Researcher: An isoleucine on a target helix, with both a strand and a helix of the binder resting against it, marks this site on the radical SAM core domain of biotin synthase from Methylobacterium nodulans.

The target sequence is: ADIQRASLLSIKTGGCPEDCAYCPQSAHHKEAGIGRQRLMPVEAVLREAEAAKAAGATRFCMGAAWRQPKDGPEFDAVLAMVRGVRGLGMEACVTLGMLTPSQAERLAEAGLTAYNHNLDTGPDFYGDIISTRTYADRLNTLQAVRDAGIGVCCGGIIGMGEGVADRAAMLQVLANHAPHPESVPINALVAVAGTPLAERPPVDPLDLVRMCATARIVMPKARVRLSAGR

The starting minibinder is: DNYSLRERVIVYYDDNNPALLTEKEAKEFIRMILLVFGVSNKEIDELLSGKRASTYAKLGTGNFKLTVAAKVVDGIDSYVLDIYLEN

The predicted pose of the binder on its target:
């Protein structure tokens, strides 16, 4: 099987209206020190994609710090970025926040390969971390993405105070969907100064290994990705 | 019967070998997997102690039979979880 090499570009940073306790992009966590960057021009993004391709990447991923993209010029620009990345012969992946079904369909028409939209944690623990977006809101976006025929990249973060049952419940949610996500990124929390989780202890590596191994066992076709974080 | 083995998970342990999991760590790994299938902690305890040989679970569109056994595999104490999928 071919090796997938992915590159990630942040196409818009800062100013996200969500209050995710782990995230320095949130407007609610002003002490995190992340600067705002407006949406990059399409041409600049495609130059970065060309550079990534020259460095051996086969997938180009683009993230924007939005709660939900608005229909209009910025979303049209993202569609052009997706088409341009596909025109370079690369897989295109985005994370843009919540999507409507119409937005997911338009991304599919542009050739989007995968959408990255994490659940972060299990449903019972979720409200301890995030209050500005419900678990159902995340599930609705995943459904819109699946209905449009786009591959799903969906995973979470451990070490935020959740228990083993919460970790298992997150994997159960993913495993109950048909099809299973194409990829399940599992991240260890990196405590960031200026966020509510800044004082969390480092994650035990065994917990991370168990989480990833369990994901592989219950979703054997999914590509499980391990990130120890900083 | 109407089930086929889909996966066999062998978890080696040795409390005296730092290169291997302790028995506690091996049990906790099996527990996490069974929790994803929706098996209760009471039933997981029964499976790990040998009071129960098997259980049934649904996950996604699949119906599963799950068995846990304490065995010696390759000369090493192990817990073996077999995951069967209904045909």
């Amino acid at each position: 099987a071919d090796i997938q090499r992915a590159s990630l570009l942040s196409i818009k940073t800062g100013g996200c209206p969500e209050d995710c306790a782990y995230c320095p992009q949130s407007a609610h966590h002003k002490e995190a020190g992340i600067g705002r960057q407006r949406l990059m021009p399409v041409e600049a993004v495609l130059r970065e994609a060309e550079a990534a391709k020259a460095a051996g990447a086969t997938r180009f991923c683009m993230g924007a710090a939005w709660r939900q993209p608005k229909d209009g010029p910025e979303f049209d620009a993202v569609l052009a970025m997706v088409r341009g990345v596909r025109g370079l012969g690369m897989e295109a992946c985005v994370t843009l926040g919540m999507l409507t079904p119409s937005q997911a369909e338009r991304l599919a028409e542009a050739g989007l390969t995968a959408y990255n939209h994490n659940l972060d944690t299990g449903p019972d623990f979720y409200g301890d971390i995030i209050s500005t977006r419900t678990y159902a809101d995340r599930l609705n976006t995943l459904q819109a993405v699946r209905d449009a025929g786009i591959g799903v990249c969906c995973g979470g973060i451990i070490g935020m105070g959740e228990g083993v049952a919460d970790r298992a419940a997150m994997l159960q949610v993913l495993a109950n969907h048909a099809p299973h996500p194409e990829s399940v990124p599992i991240n260890a929390l990196v405590a960031v100064a200026g966020t509510p989780l800044a004082e969390r202890p480092p994650v035990d590596p065994l917990d991370l290994v168990r989480m990833c191994a369990t994901a592989r066992i219950v979703m054997p076709k999914a590509r499980v990705r391990l990130s120890a974080g900083r | 019967d109407n089930y086929s083995l889909r996966e066999r998970v062998i978890v080696y342990y040795d409390d005296n070998n730092p290169a291997l999991l302790t028995e506690k760590e091996a049990k906790e790994f099996i527990r996490m997997i069974l929790l994803v299938f929706g098996v209760s902690n009471k039933e997981i305890d029964e499976l790990l102690s040998g009071k129960r040989a098997s259980t049934y679970a649904k996950l996604g569109t699949g119906n599963f039979k799950l068995t846990v056994a304490a065995k010696v595999v390759d000369g090493i104490d192990s817990y073996v979880l077999d995951i069967y999928l209904e045909n």

How do they meet?

Modeller: That isoleucine is I217. The binder's first helix lies across a largely helical target surface running from L206 past T214 to A168 and Q172, while a strand and loop reach the target's A175 and N176. All structures and binding changes here are computed predictions, not measurements.

Researcher: The first trial is E25W, in the binder's first helix, where the glutamate rests on the target's L206. What happens?

Modeller: Computed binding goes up, and E25W joins the baseline. The tryptophan covers the target's L206 and R210, probably because a broad ring suits both leucine and arginine's long stem. Elsewhere, binder R6 gains a hydrogen bond to the backbone of target I217.

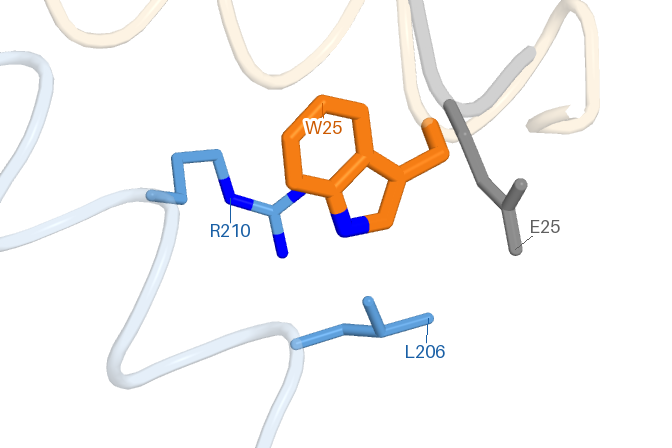
E25W is shown beside L206 and R210, with the old side chain gray, the new one orange and target residues blue. In every panel, a dashed line is a polar contact in that particular model; the description keeps to bonds found in a majority of the models.

Researcher: Binder L59, on the second strand, sits against the target's A175. How does L59F fare?

Modeller: It is a much poorer predicted binder. The ring reaches the target's N176 as well as A175, but binder R6 loses its hydrogen bond. A rigid ring may fit badly here and shift the binder.

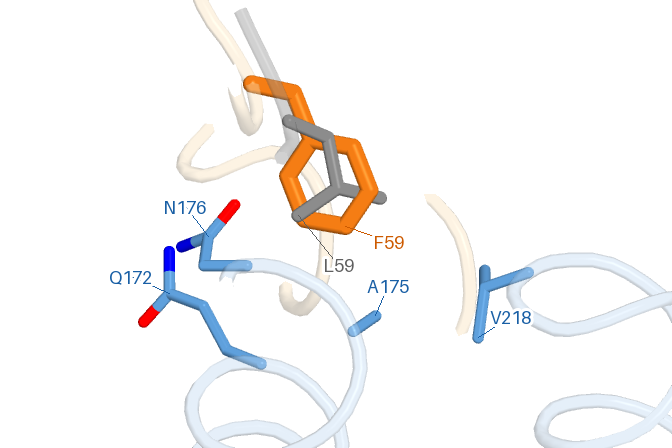
L59F is shown with the target's Q172, A175, N176 and V218.

Researcher: What about G38H? That binder loop glycine only grazes the target's Q172.

Modeller: Computed binding goes down. The histidine lies against Q172 and hydrogen-bonds to it, so the new contacts don't explain the drop. Possibly the loop needs a backbone shape that glycine adopts more easily.

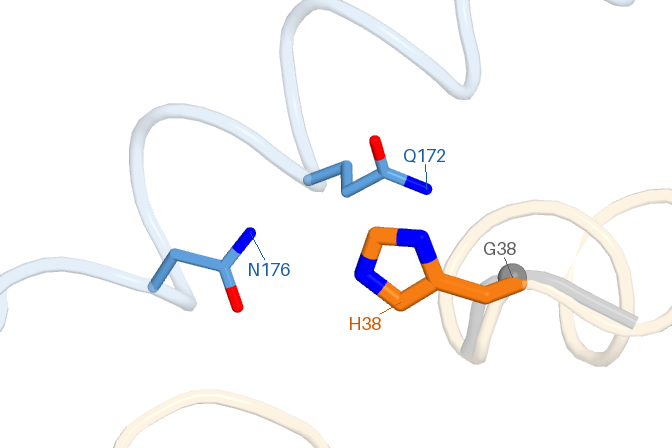
G38H is shown with the target's Q172 and N176.

Researcher: In the binder's first helix, M32 nestles among the target's V164, R167, A168, R210, M211 and T214. What does M32F do?

Modeller: Computed binding is about level, so methionine stays. Phenylalanine keeps those neighbours and adds the target's L171, while binder F29 and L35 lose some packing. The gains and losses may cancel.

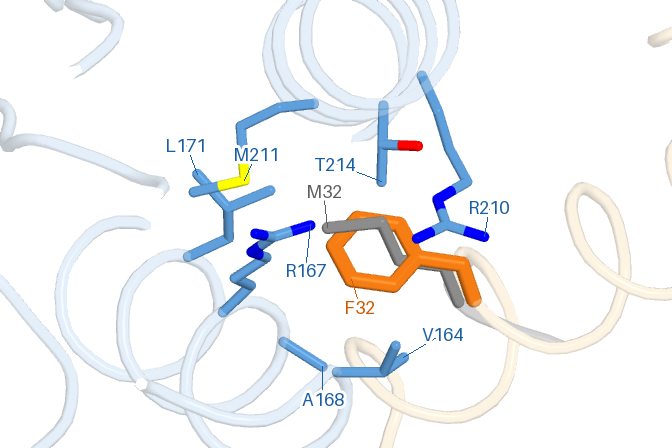
M32F is shown with the target's V164, R167, A168, L171, R210, M211 and T214.

Researcher: Binder V9, on the first strand, leans on the target's I217. And with V9I?

Modeller: The prediction hardly moves, and the baseline keeps valine. Isoleucine touches the same residue, so its extra carbon seems to add little.

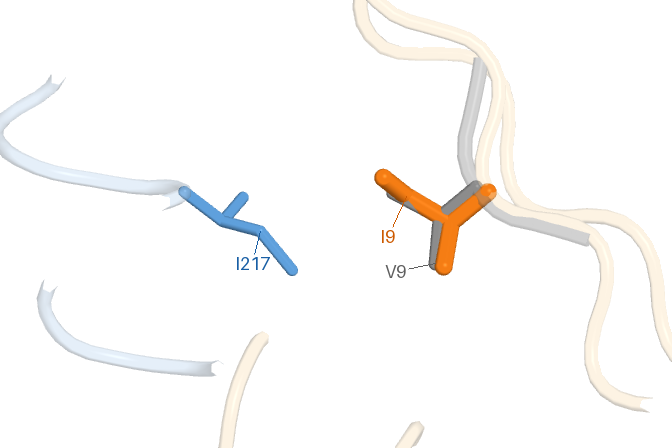
V9I is shown beside the target's I217.

Researcher: Next is V36W, in the binder's first helix. The valine contacts the target's A168, L171, Q172 and V218, and its backbone hydrogen-bonds to Q172.

Modeller: Computed binding goes down sharply. The variant has no reliable predicted placement, so its contacts are unknown. The likely cause is that tryptophan is too large for the hollow that valine fills.

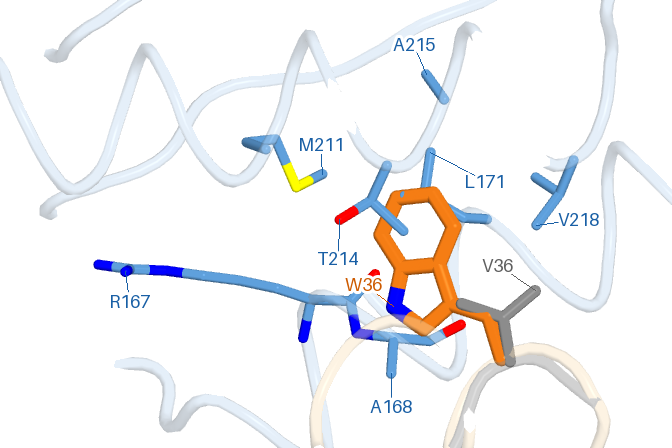
V36W, overlaid on the earlier design's pose, is shown with the target's R167, A168, L171, M211, T214, A215 and V218.

Researcher: In the same helix, binder I33 lies on the target's T214 and I217. What follows from I33S?

Modeller: The result is a poorer predicted binder. Serine only brushes those residues, and being small and polar, it presumably leaves their nonpolar surfaces poorly covered.

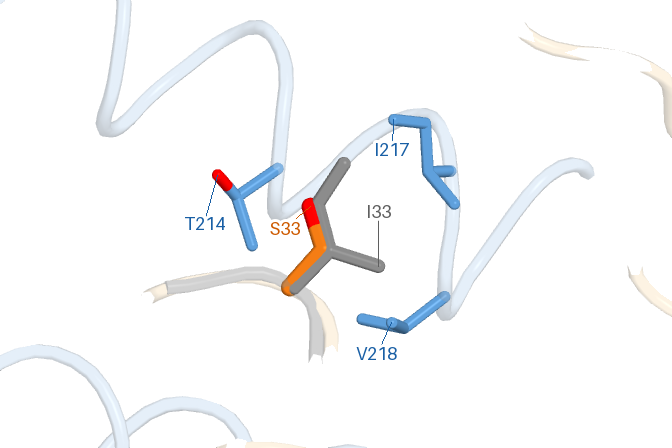
I33S is shown with the target's T214, I217 and V218.

Researcher: R6H changes the binder's first-strand arginine, which hydrogen-bonds to the backbone of target I217. How does it compare?

Modeller: Computed binding is essentially unchanged, and arginine remains. Histidine makes no lasting target contact, which suggests that the hydrogen bond contributes little.

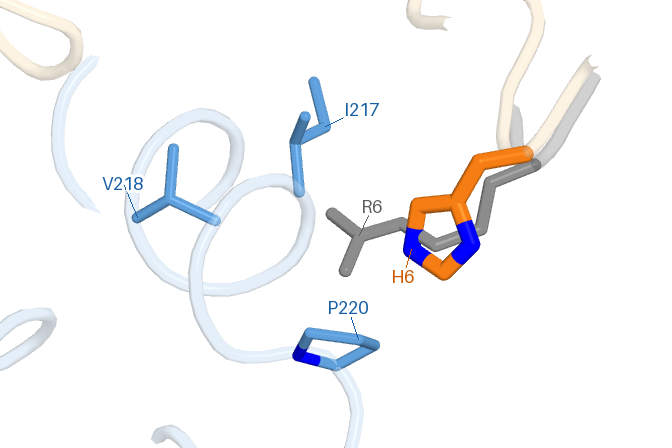
R6H is shown with the target's I217, V218 and P220.

Researcher: Back to binder I33, over the target's T214 and I217. How about I33M?

Modeller: Down goes computed binding. Methionine touches both residues, so the contacts alone give no reason. Taken with serine, it suggests that this spot prefers isoleucine's branched nonpolar shape.

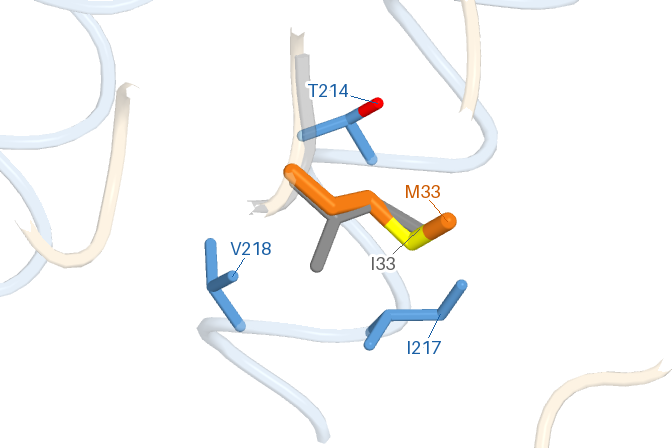
I33M is shown with the target's T214, I217 and V218.

Researcher: The binder's W25 covers the target's L206 and R210. What does the mutation W25D give?

Modeller: It gives a poorer predicted binder. Aspartate still touches L206 and forms a salt bridge with R210, while binder F29 and M32 lose some packing. Both acids trail tryptophan here, so broad coverage appears to matter more than charge pairing.

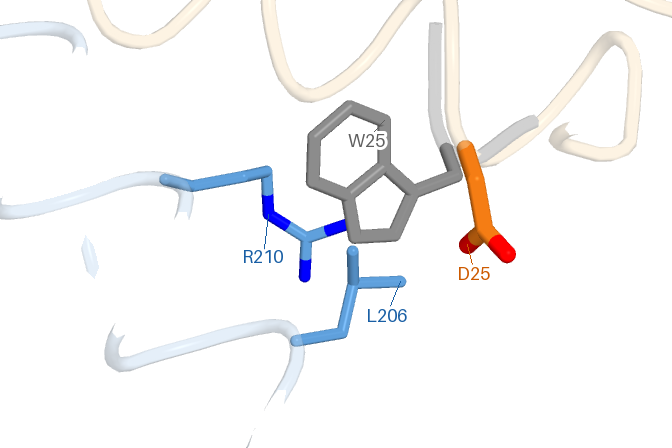
W25D is shown with the target's L206 and R210.

Researcher: Binder F37, in the first helix, makes only glancing contact with the target's Q172 and V218. What of F37L?

Modeller: Computed binding goes down a long way. Leucine settles against V218, but binder F29 loses the target's T214, and binder M32 loses the target's A168. The ring may support the binder's own fold and so hold the helix in position.

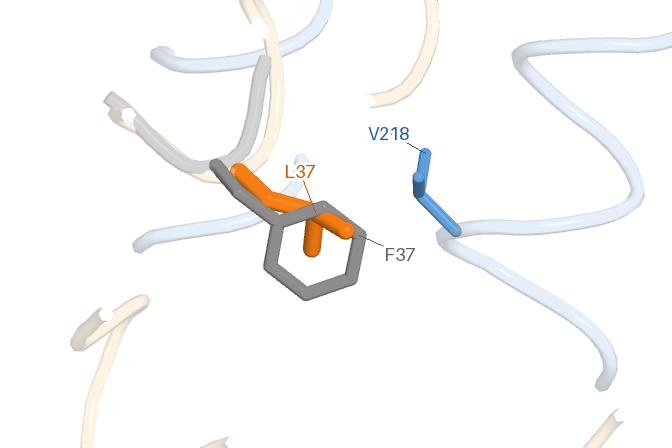
F37L is shown beside the target's V218.

Researcher: Returning to binder L59, against the target's A175, what happens with L59G?

Modeller: This variant is a far poorer predicted binder. Glycine only skims the target's N176, and binder V36 loses its backbone hydrogen bond to target Q172. Since phenylalanine also does badly, the position seems to need a medium-sized nonpolar side chain.

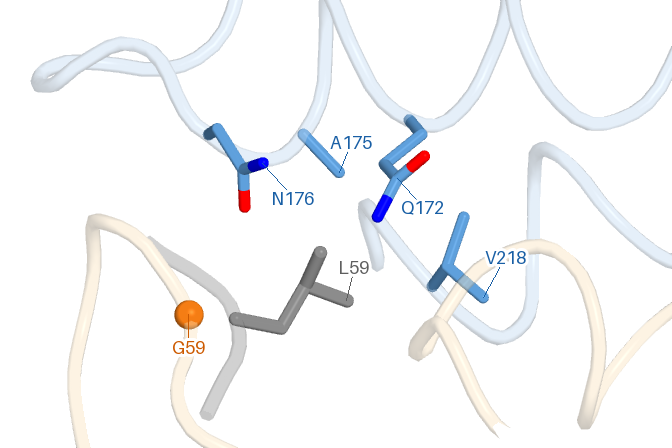
L59G is shown with the target's Q172, A175, N176 and V218.

Researcher: Now V9K, replacing the binder valine that leans on the target's I217.

Modeller: That makes a better predicted binder, and the baseline becomes E25W+V9K. Lysine still rests on I217, binder E7 loses its contact there, and binder L59 picks up the target's V218. V9I gains that L59 contact without benefit, so the contacts leave the improvement unexplained. Perhaps lysine's flexible stem covers I217 while its charge stays in water.

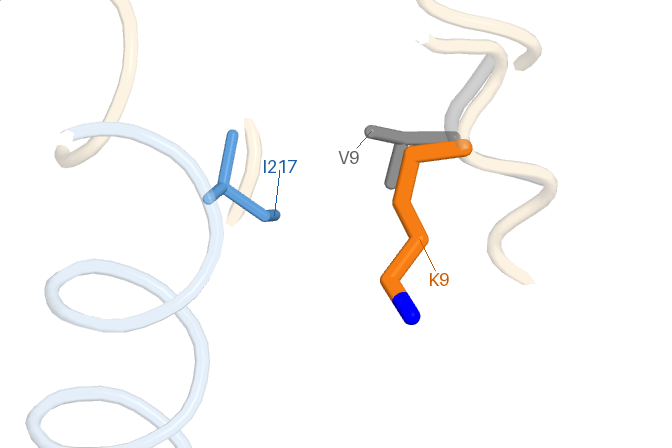
V9K is shown beside the target's I217.

Researcher: In a binder loop, G60 makes a backbone hydrogen bond to the target's N176. Where does G60Q lead?

Modeller: Computed binding goes down steeply. The prediction cannot place this variant with confidence. A side chain may crowd the target or disturb a loop shape that depends on glycine.

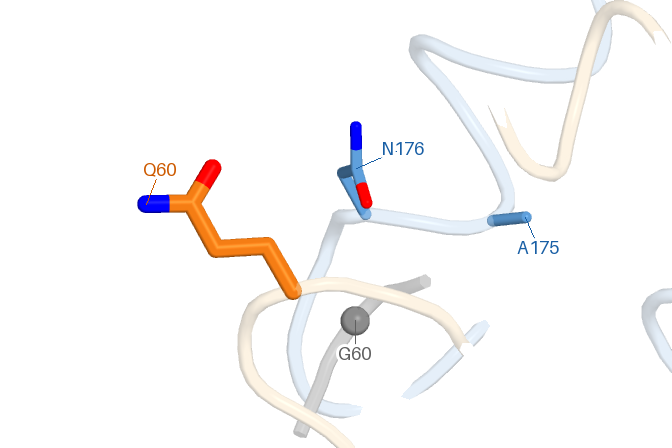
G60Q, overlaid on the earlier design's pose, is shown with the target's A175 and N176.

Researcher: And K9Y, where the binder's lysine lies along the target's I217?

Modeller: It is a much poorer predicted binder than the baseline. Tyrosine touches I217 too, but binder R6 lets go of the target's I217 and P220, and binder F29 comes off the target's T214. A bulky ring may displace its neighbours in a way that valine, isoleucine and lysine avoid.

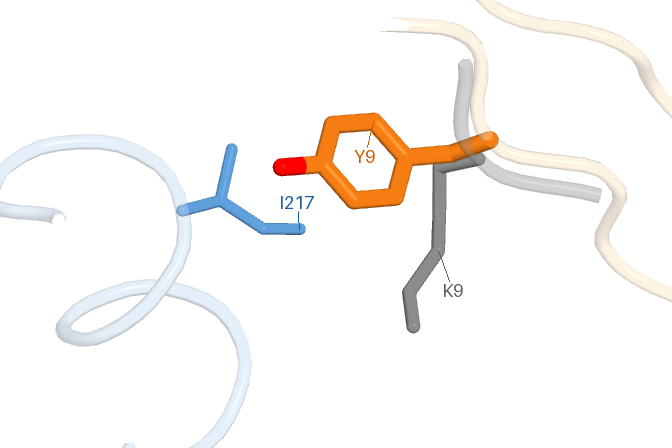
K9Y is shown beside the target's I217.

Researcher: Which design is best overall?

Modeller: E25W+V9K, a far better predicted binder than the start, with a confidently modelled interface.

Its sequence is: DNYSLRERKIVYYDDNNPALLTEKWAKEFIRMILLVFGVSNKEIDELLSGKRASTYAKLGTGNFKLTVAAKVVDGIDSYVLDIYLEN

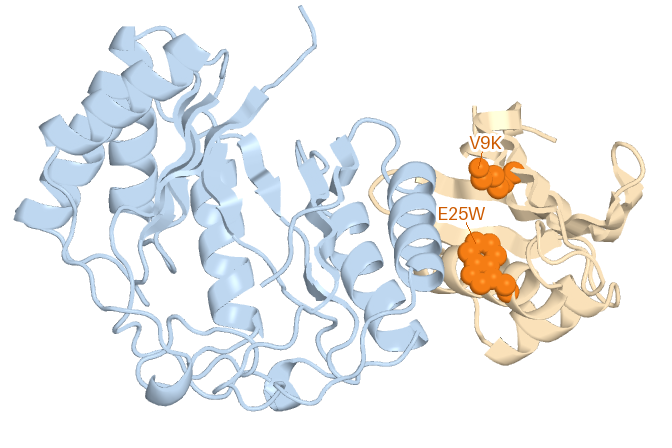
The final complex is shown with the target pale blue, the binder pale orange and the side chains that differ from the start as orange spheres.

Researcher: So what does this target want from a binder?

Modeller: The predictions favor a closely fitted nonpolar helix face. On the binder, that means a broad ring at 25 over the target's L206 and R210, methionine or phenylalanine at 32, isoleucine at 33 against the target's T214 and I217, and compact valine at 36. Phenylalanine stays at 37, and at 29, though that position is untested. Beyond the helix, they favor lysine at binder position 9, leucine at 59 against the target's A175, and glycine at 38 and 60.

They disfavor large rings at binder positions 9, 36 and 59, shrinking 33, 37 or 59, and giving up packing or a loop glycine for a salt bridge or hydrogen bond.